# Designing a nanobody against a mycobacterial acetyltransferase domain protein

The target is an acetyltransferase domain protein from Mycobacterium: MAAGPNRLLPAPTAPQYPLDPYLGVLNGVPMSYWELYRADLDPLAQYYAARDHDAGVHLLLGPAECRGQRLAVDLLRAVCTWQLDADPRATRVVAEPDVDNTRSVRAFERAGFRRITDLDLPDKRAALMVRER

The starting nanobody binder, numbered sequentially, is: QVQLQESGGGLVQAGGSLRLSCAASGNISSDAIMGWYRQAPGKERELVAGIRSNGSAYYADSVKGRFTISRDNAKNTVYLQMNSLKPEDTAVYYCAVRQGRSYYRPGSSLYWGQGTQVTVSS

Modelled complex:
Amino acid sequence: MAAGPNRLLPAPTAPQYPLDPYLGVLNGVPMSYWELYRADLDPLAQYYAARDHDAGVHLLLGPAECRGQRLAVDLLRAVCTWQLDADPRATRVVAEPDVDNTRSVRAFERAGFRRITDLDLPDKRAALMVRER
Amino acid sequence: QVQLQESGGGLVQAGGSLRLSCAASGNISSDAIMGWYRQAPGKERELVAGIRSNGSAYYADSVKGRFTISRDNAKNTVYLQMNSLKPEDTAVYYCAVRQGRSYYRPGSSLYWGQGTQVTVSS
Repeated sequence: MAAGPNRLLPAPTAPQYPLDPYLGVLNGVPMSYWELYRADLDPLAQYYAARDHDAGVHLLLGPAECRGQRLAVDLLRAVCTWQLDADPRATRVVAEPDVDNTRSVRAFERAGFRRITDLDLPDKRAALMVRER
Repeated sequence: QVQLQESGGGLVQAGGSLRLSCAASGNISSDAIMGWYRQAPGKERELVAGIRSNGSAYYADSVKGRFTISRDNAKNTVYLQMNSLKPEDTAVYYCAVRQGRSYYRPGSSLYWGQGTQVTVSS
């Protein structure tokens, strides 16, 4: 479900794919890319103390500009509410941005996520960030 | 580039048991999740069970207590022991391997077997 008028639009995906992709759009222009998923069913769950039904979000920000950053923060708040409303068993949303991706880490912090630890994942060192219900 | 070979499906009376096997070959990441999905006629494919490489498992509510998933990492083989079978369990069962953590990244893939029929008669 889109969170508002043309701000978060579904992206094409194969049936039964475990991540749900979206584009964050401002006035018809894609500004960000999103994947919504069950973090407890994801390979990520092997690296942290996952709870059953943990919701997950991946966020890729487009080229740096203030409007893109604000849109991402607004959408993050809406997405987290949407994920938690859609699954009453979910207690939190997790994210795992690269520790060096300061734009993403800041966007998550501004959206109410807290960095609870860092993880050594196979492809990167990530900040494990969590927003409770 | 992962190939999956399922076996063990068949016809069984309600209350009976079946054991499904799925052997995976190819380049399988060390943190890949192996699992089983099923699809009954006219319904969407649904998760049945998954197992992480560390042996921890998760189950759909409809099969908890009746089905057990297990994994032999040396053989890259996942098993589904199905006990106390019900007619509602009738479906094509698909083995799945999920690796990677993002749809768009190289190496992130979801692989499916061809499916094996399980039919539970009343």

All structures, and all gains or losses in binding, are computed rather than measured.

## The CDR loops and target D40 to Y47

With I33V and R52T in the binder, is predicted binding tightened or loosened?

Result: Seemingly neither, so the starting design remains the parent sequence. V33 rests against target D42 and P43 as isoleucine did. T52 gives up arginine's hydrogen bond to the target D40 backbone and its packing on A45 and Q46, suggesting that these contacts are dispensable.

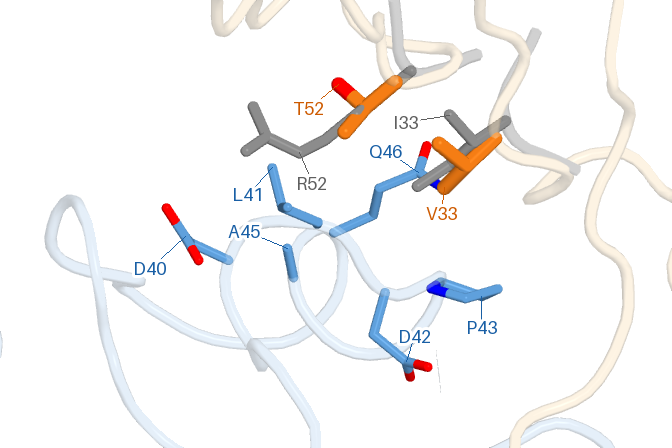
I33V and R52T near target D40, D42, P43 and Q46, with old side chains gray, new ones orange and target residues blue. Here and below, any dashes link polar atoms that lie close in one sampled model; the text goes by what most predictions agree on, which may be fewer bonds.

Do I33N, Y58I, R101S and Y103N render the binder less effective?

Result: Yes, it is predicted to be far less effective. No reliable complex emerges. Binder R101 had formed salt bridges with target E96 and D123, which serine cannot do, but the other three residues also made contacts and may share the blame.

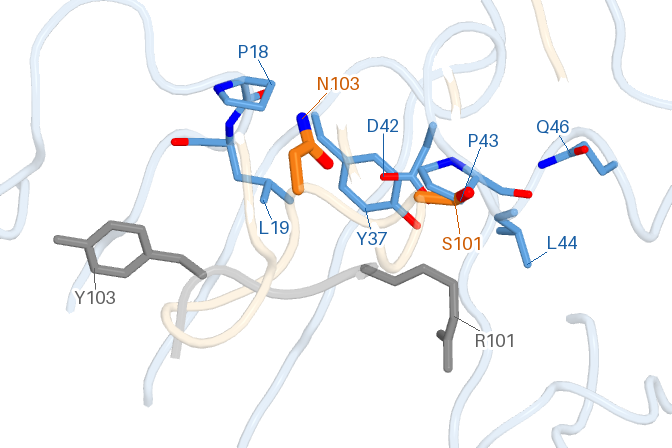
Y103N and R101S, overlaid on the parent pose near target L19, P43 and L44.

Are D31F and Y103K likely to strengthen binding?

Result: No, they are expected to weaken it. The binder's placement becomes uncertain. Phenylalanine cannot reproduce D31's side-chain hydrogen bond to target Y47, and lysine lacks the ring that Y103 laid against target Y17. Either loss could matter.

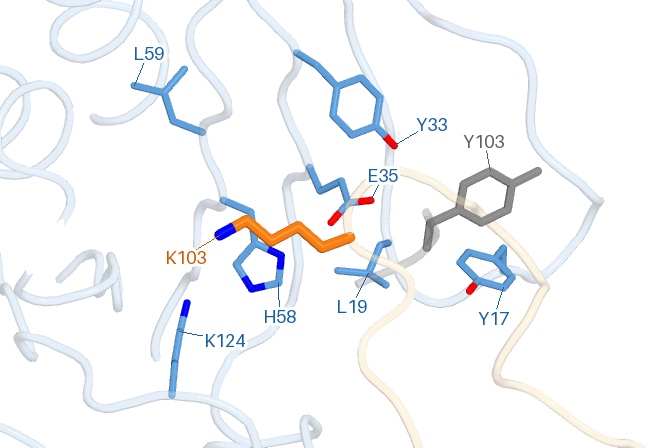
Y103K, overlaid on the parent pose near target Y17, Y33 and E35.

With I33V and L110I, is binding tightened or loosened?

Result: Neither, in the prediction. V33 keeps its contact with target P43 but not D42, while position 110 moves from target Y17 to P18. Both sites seem to accept a similar hydrophobic side chain.

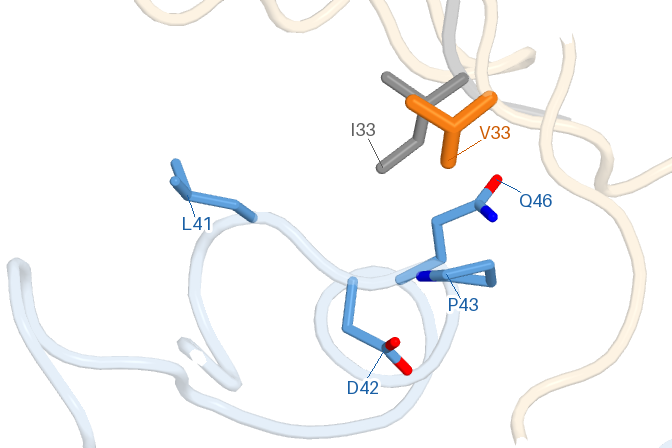
I33V beside target L41, D42 and P43.

Do R101I and Y103R make the binder less effective?

Result: No, it is modelled as about equally effective. The pose shifts, and R103 takes over R101's salt bridges to target E96 and D123. I101 packs against target P43, L44, Y47 and L121. This acidic patch apparently accepts a positive charge from either position.

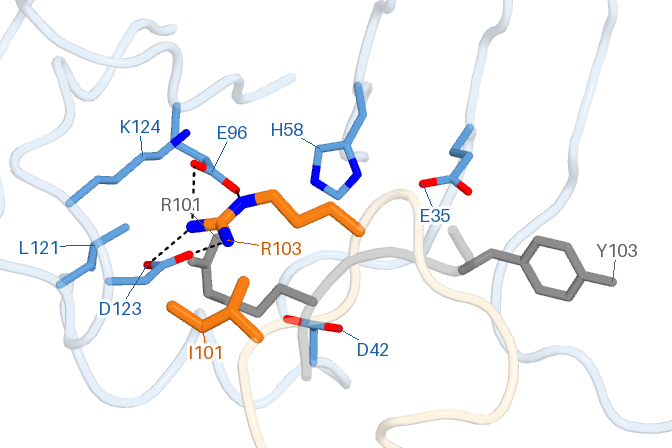
R101I and Y103R near target E96, L121, D123 and K124.

Are I33V, G50A, S56R and Y58V likely to strengthen binding?

Result: Yes, a gain is predicted, and this design becomes the parent sequence. R56 forms a salt bridge with target D52, where serine had no steady contact. V33 adds packing on target L41, which A50 grazes and V58 touches more lightly than tyrosine did. The new charge pair may help, but no mutation is tested alone.

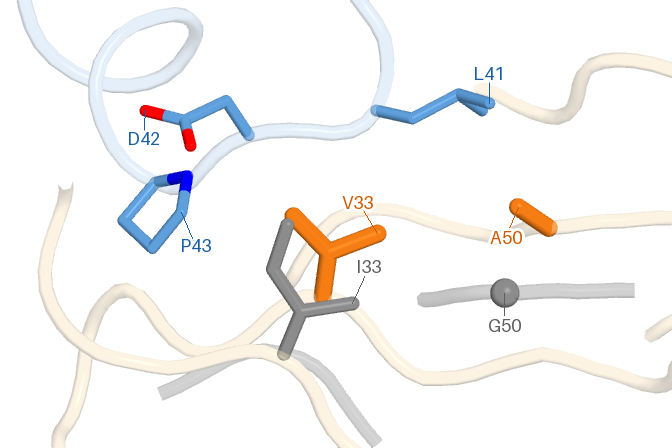
I33V and G50A beside target L41, D42 and P43.

## CDR2, CDR3 and the target's acidic residues

With R56F, Q99D, G100M and Y104Q, is binding tightened or loosened?

Result: Greatly loosened, by the look of the prediction. The model finds no dependable pose. The mutations remove the salt bridge to target D52 and the ring that packed on target Y33 and L60. They also add charge and bulk near target P43, so the cause is unresolved.

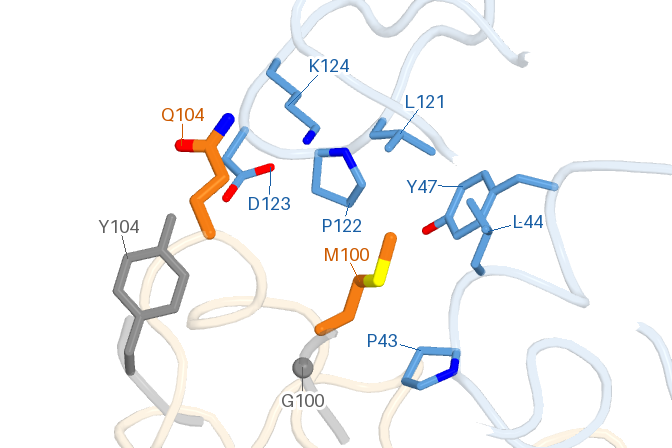
G100M and Y104Q, shown with target P43, L44, Y47 and L121.

Do D31F, R52N, R56D and R98L render the binder less effective?

Result: Yes, far less effective by computation. No convincing complex forms. Leucine cannot keep R98's salt bridge to target D42, and D56 would face target D52 with a like charge. D31's hydrogen bond and R52's packing on target A45 are also at stake.

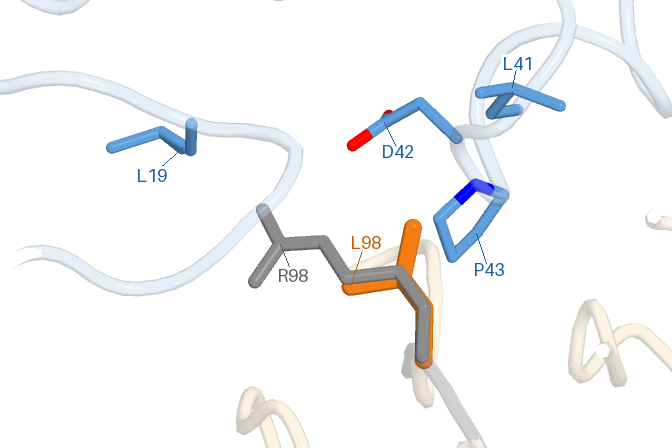
R98L, overlaid on the parent pose beside target L19, D42 and P43.

Are A57V and Y103N likely to strengthen binding?

Result: No, the predicted effect is neutral. V57 loses alanine's faint contact with target D52. N103 meets target Q16 and hydrogen-bonds to E35 through the backbone, while binder R105 pairs with target D123. A ring at 103 appears optional here.

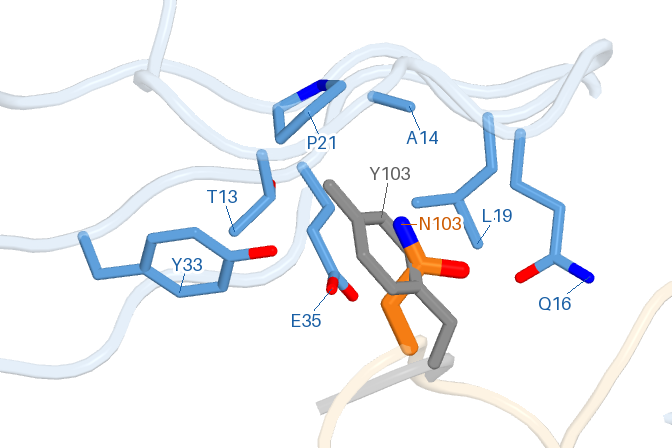
Y103N near target Q16, Y33 and E35.

With D31F and Y103K on the current parent sequence, is binding tightened or loosened?

Result: Loosened, according to the model. F31 still packs on target Q46 and Y47 but loses the Y47 hydrogen bond and the P43 contact. K103 leaves target E35 for a salt bridge with D123, close to the positive K124. The tolerated R103 had similar neighbours, which casts more suspicion on F31.

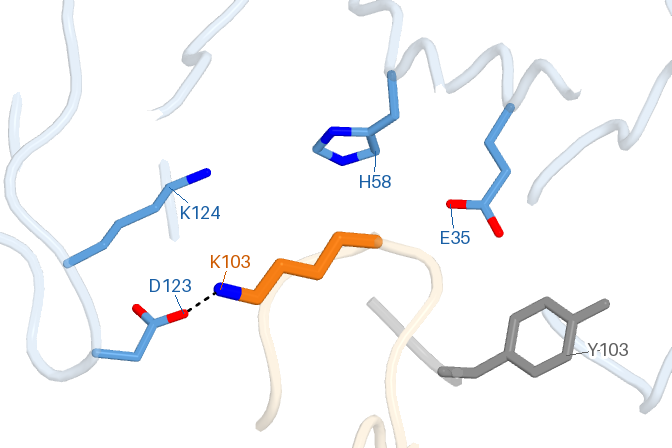
Y103K near target E35, H58, D123 and K124, with the parent overlaid on the new pose.

Do R56M and R98M make the binder less effective?

Result: Yes, predicted binding falls sharply. The binder has no well-defined placement. Methionine keeps much of arginine's length without its charge, so the salt bridges to target D52 and D42 both become impossible. Their separate contributions remain unknown.

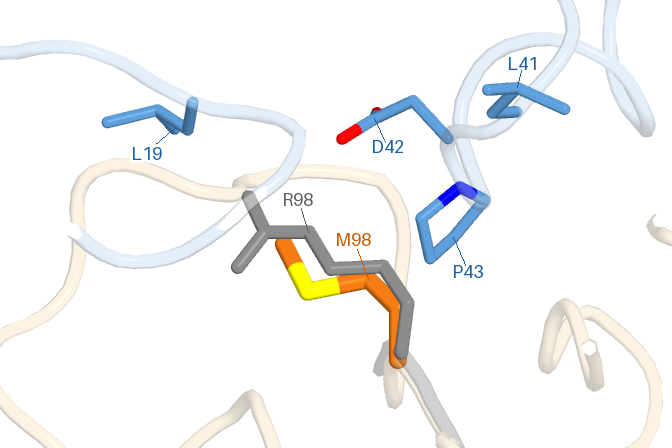
R98M, overlaid on the parent pose beside target L41, D42 and P43.

Are D31I, S53H, R98Y and R101K likely to strengthen binding?

Result: No, they are expected to weaken it greatly. The modelled complex is unreliable. K101 keeps a positive charge, but the other mutations replace side chains that hydrogen-bonded to target Y47 and Q46 and paired with target D42. These polar losses may add up.

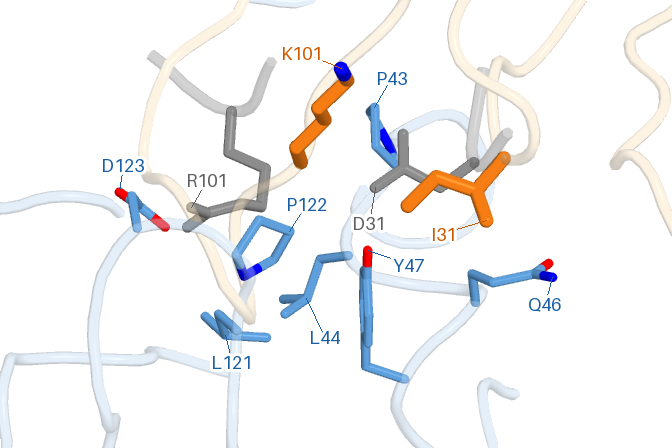
R101K and D31I, overlaid on the parent pose near target Q46, Y47 and D123.

With S30G, D31L, S102I and Y103F, is binding tightened or loosened?

Result: Loosened, the prediction suggests. I102 gains packing on target L19, E35 and Y37, and F103 on target H58 and L60, while G30 loses a slight touch on target Q46. L31 cannot hydrogen-bond to target Y47, and binder R98 loses its salt bridge to D42. The extra packing apparently fails to compensate.

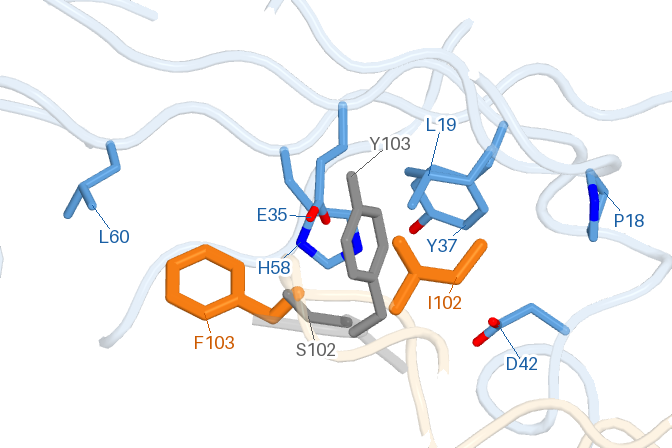
Y103F and S102I near target L19, E35, Y37 and H58, with the parent overlaid on the new pose.

## CDR3 along target Y17 to P43

Do R98H and L110I render the binder less effective?

Result: No, it is predicted to be about as effective. H98 replaces the salt bridge with hydrogen bonds to target D42 and the L41 backbone. I110 only brushes target Y17 and P18, where leucine packed. Well-placed hydrogen bonds may substitute for charge at 98.

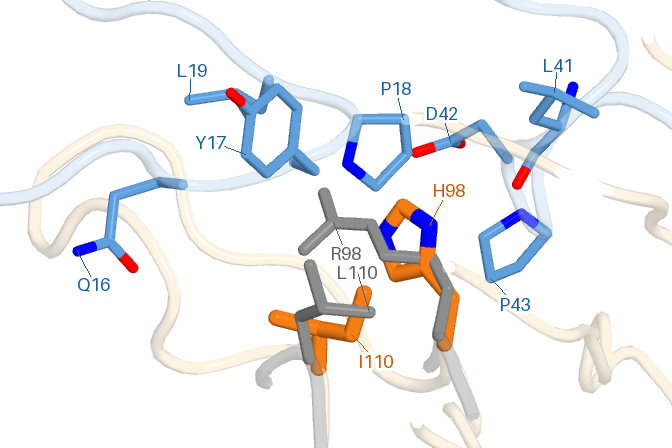
R98H and L110I near target Y17, P18, L41 and D42.

Are R56L and G100P likely to strengthen binding?

Result: No, the computed effect is roughly neutral. L56 loses the salt bridge to target D52, while P100 packs more fully on target P43 than glycine did. The pose shifts, and binder R101 trades target D123 for E35. The D52 bridge is therefore not essential, although the new contacts may mask its loss.

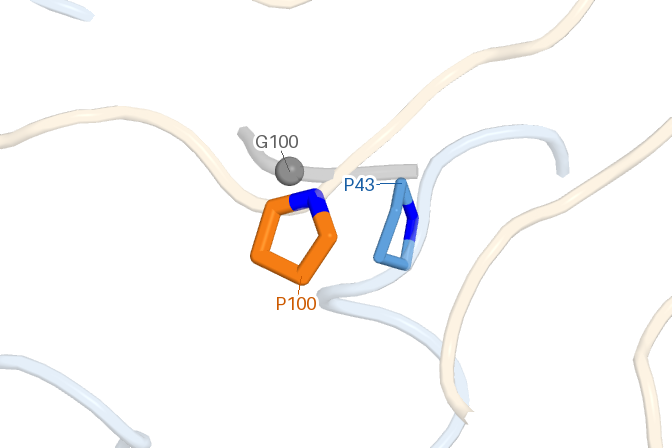
G100P beside target P43.

## CDR2 and CDR3 around target L41 to Q46

With S53Y, R98N, S102G and L110M, is binding tightened or loosened?

Result: Seemingly neither, as modelled. N98 loses the salt bridge but, like histidine, hydrogen-bonds to the target L41 backbone. Y53 loses the hydrogen bond to target Q46, G102 has no steady contact, and M110 keeps target P18 but not Y17. The contacts do not explain why these losses cost so little.

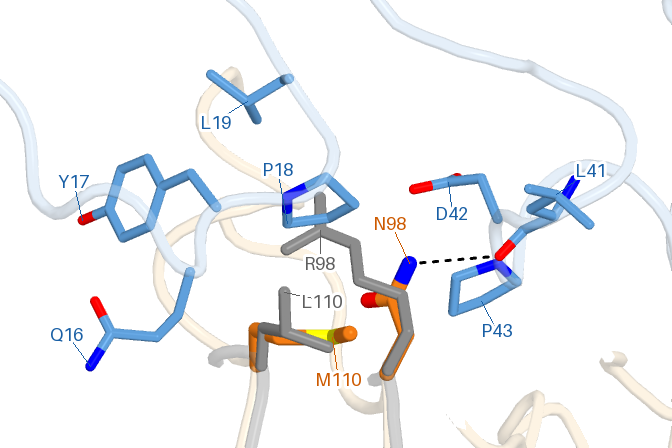
R98N and L110M near target Y17, P18, L41 and D42.

Do R52T and S53G make the binder less effective?

Result: No, it is predicted to be more effective, and both mutations are kept. T52 only grazes target A45, where arginine packed, and G53 holds target Q46 through a backbone hydrogen bond. Binder R56 gains packing on target A50 and a hydrogen bond to its backbone. Smaller residues may let CDR2 settle closer, though neither mutation is isolated.

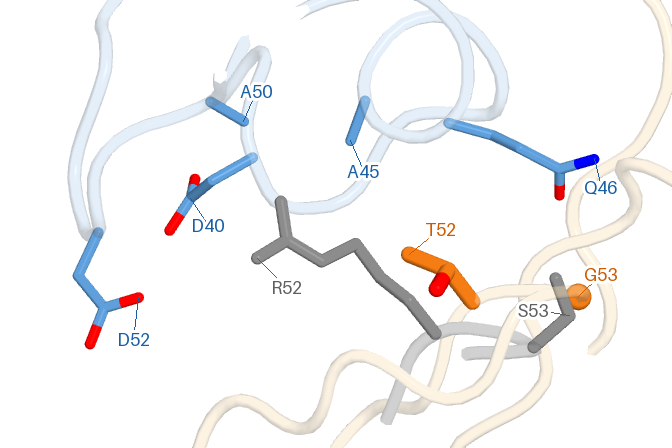
R52T and S53G near target A45, Q46, A50 and D52.

## What the target wants from a binder

The best design carries I33V, G50A, R52T, S53G, S56R and Y58V. It has a confidently modelled interface and is predicted to bind far better than the starting design.

Its sequence is: QVQLQESGGGLVQAGGSLRLSCAASGNISSDAVMGWYRQAPGKERELVAAITGNGRAVYADSVKGRFTISRDNAKNTVYLQMNSLKPEDTAVYYCAVRQGRSYYRPGSSLYWGQGTQVTVSS

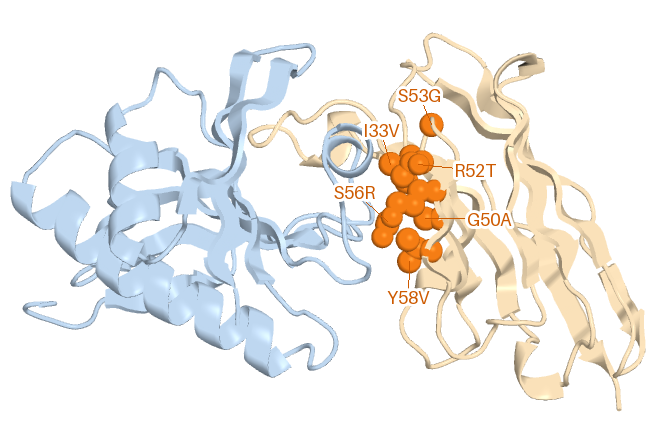
The final complex, with the target pale blue, the binder pale orange and the mutated side chains as orange spheres.

The predictions favor positive charges facing the target's acidic residues: binder R56 at D52, R98 at D42, and R101 at E96 and D123. There is some latitude. Histidine or asparagine can serve at 98, the charge at 101 can move to 103, and L56 is tolerated alongside P100.

They also favor aspartate at binder position 31, hydrogen-bonded to target Y47, and compact residues at 52 and 53, with the CDR2 backbone meeting target Q46. Modest hydrophobic side chains at 33 and 58 cover target L41, with V33 also reaching P43. Binder Y104 packs on target Y33, while L110 and framework residues Y37, R45 and W112 meet target Y17.

The predictions argue against hydrophobic residues at 31, against leucine, methionine or tyrosine at 98, and against removing several polar contacts at once. Every design changes more than one residue, so these preferences remain inferences.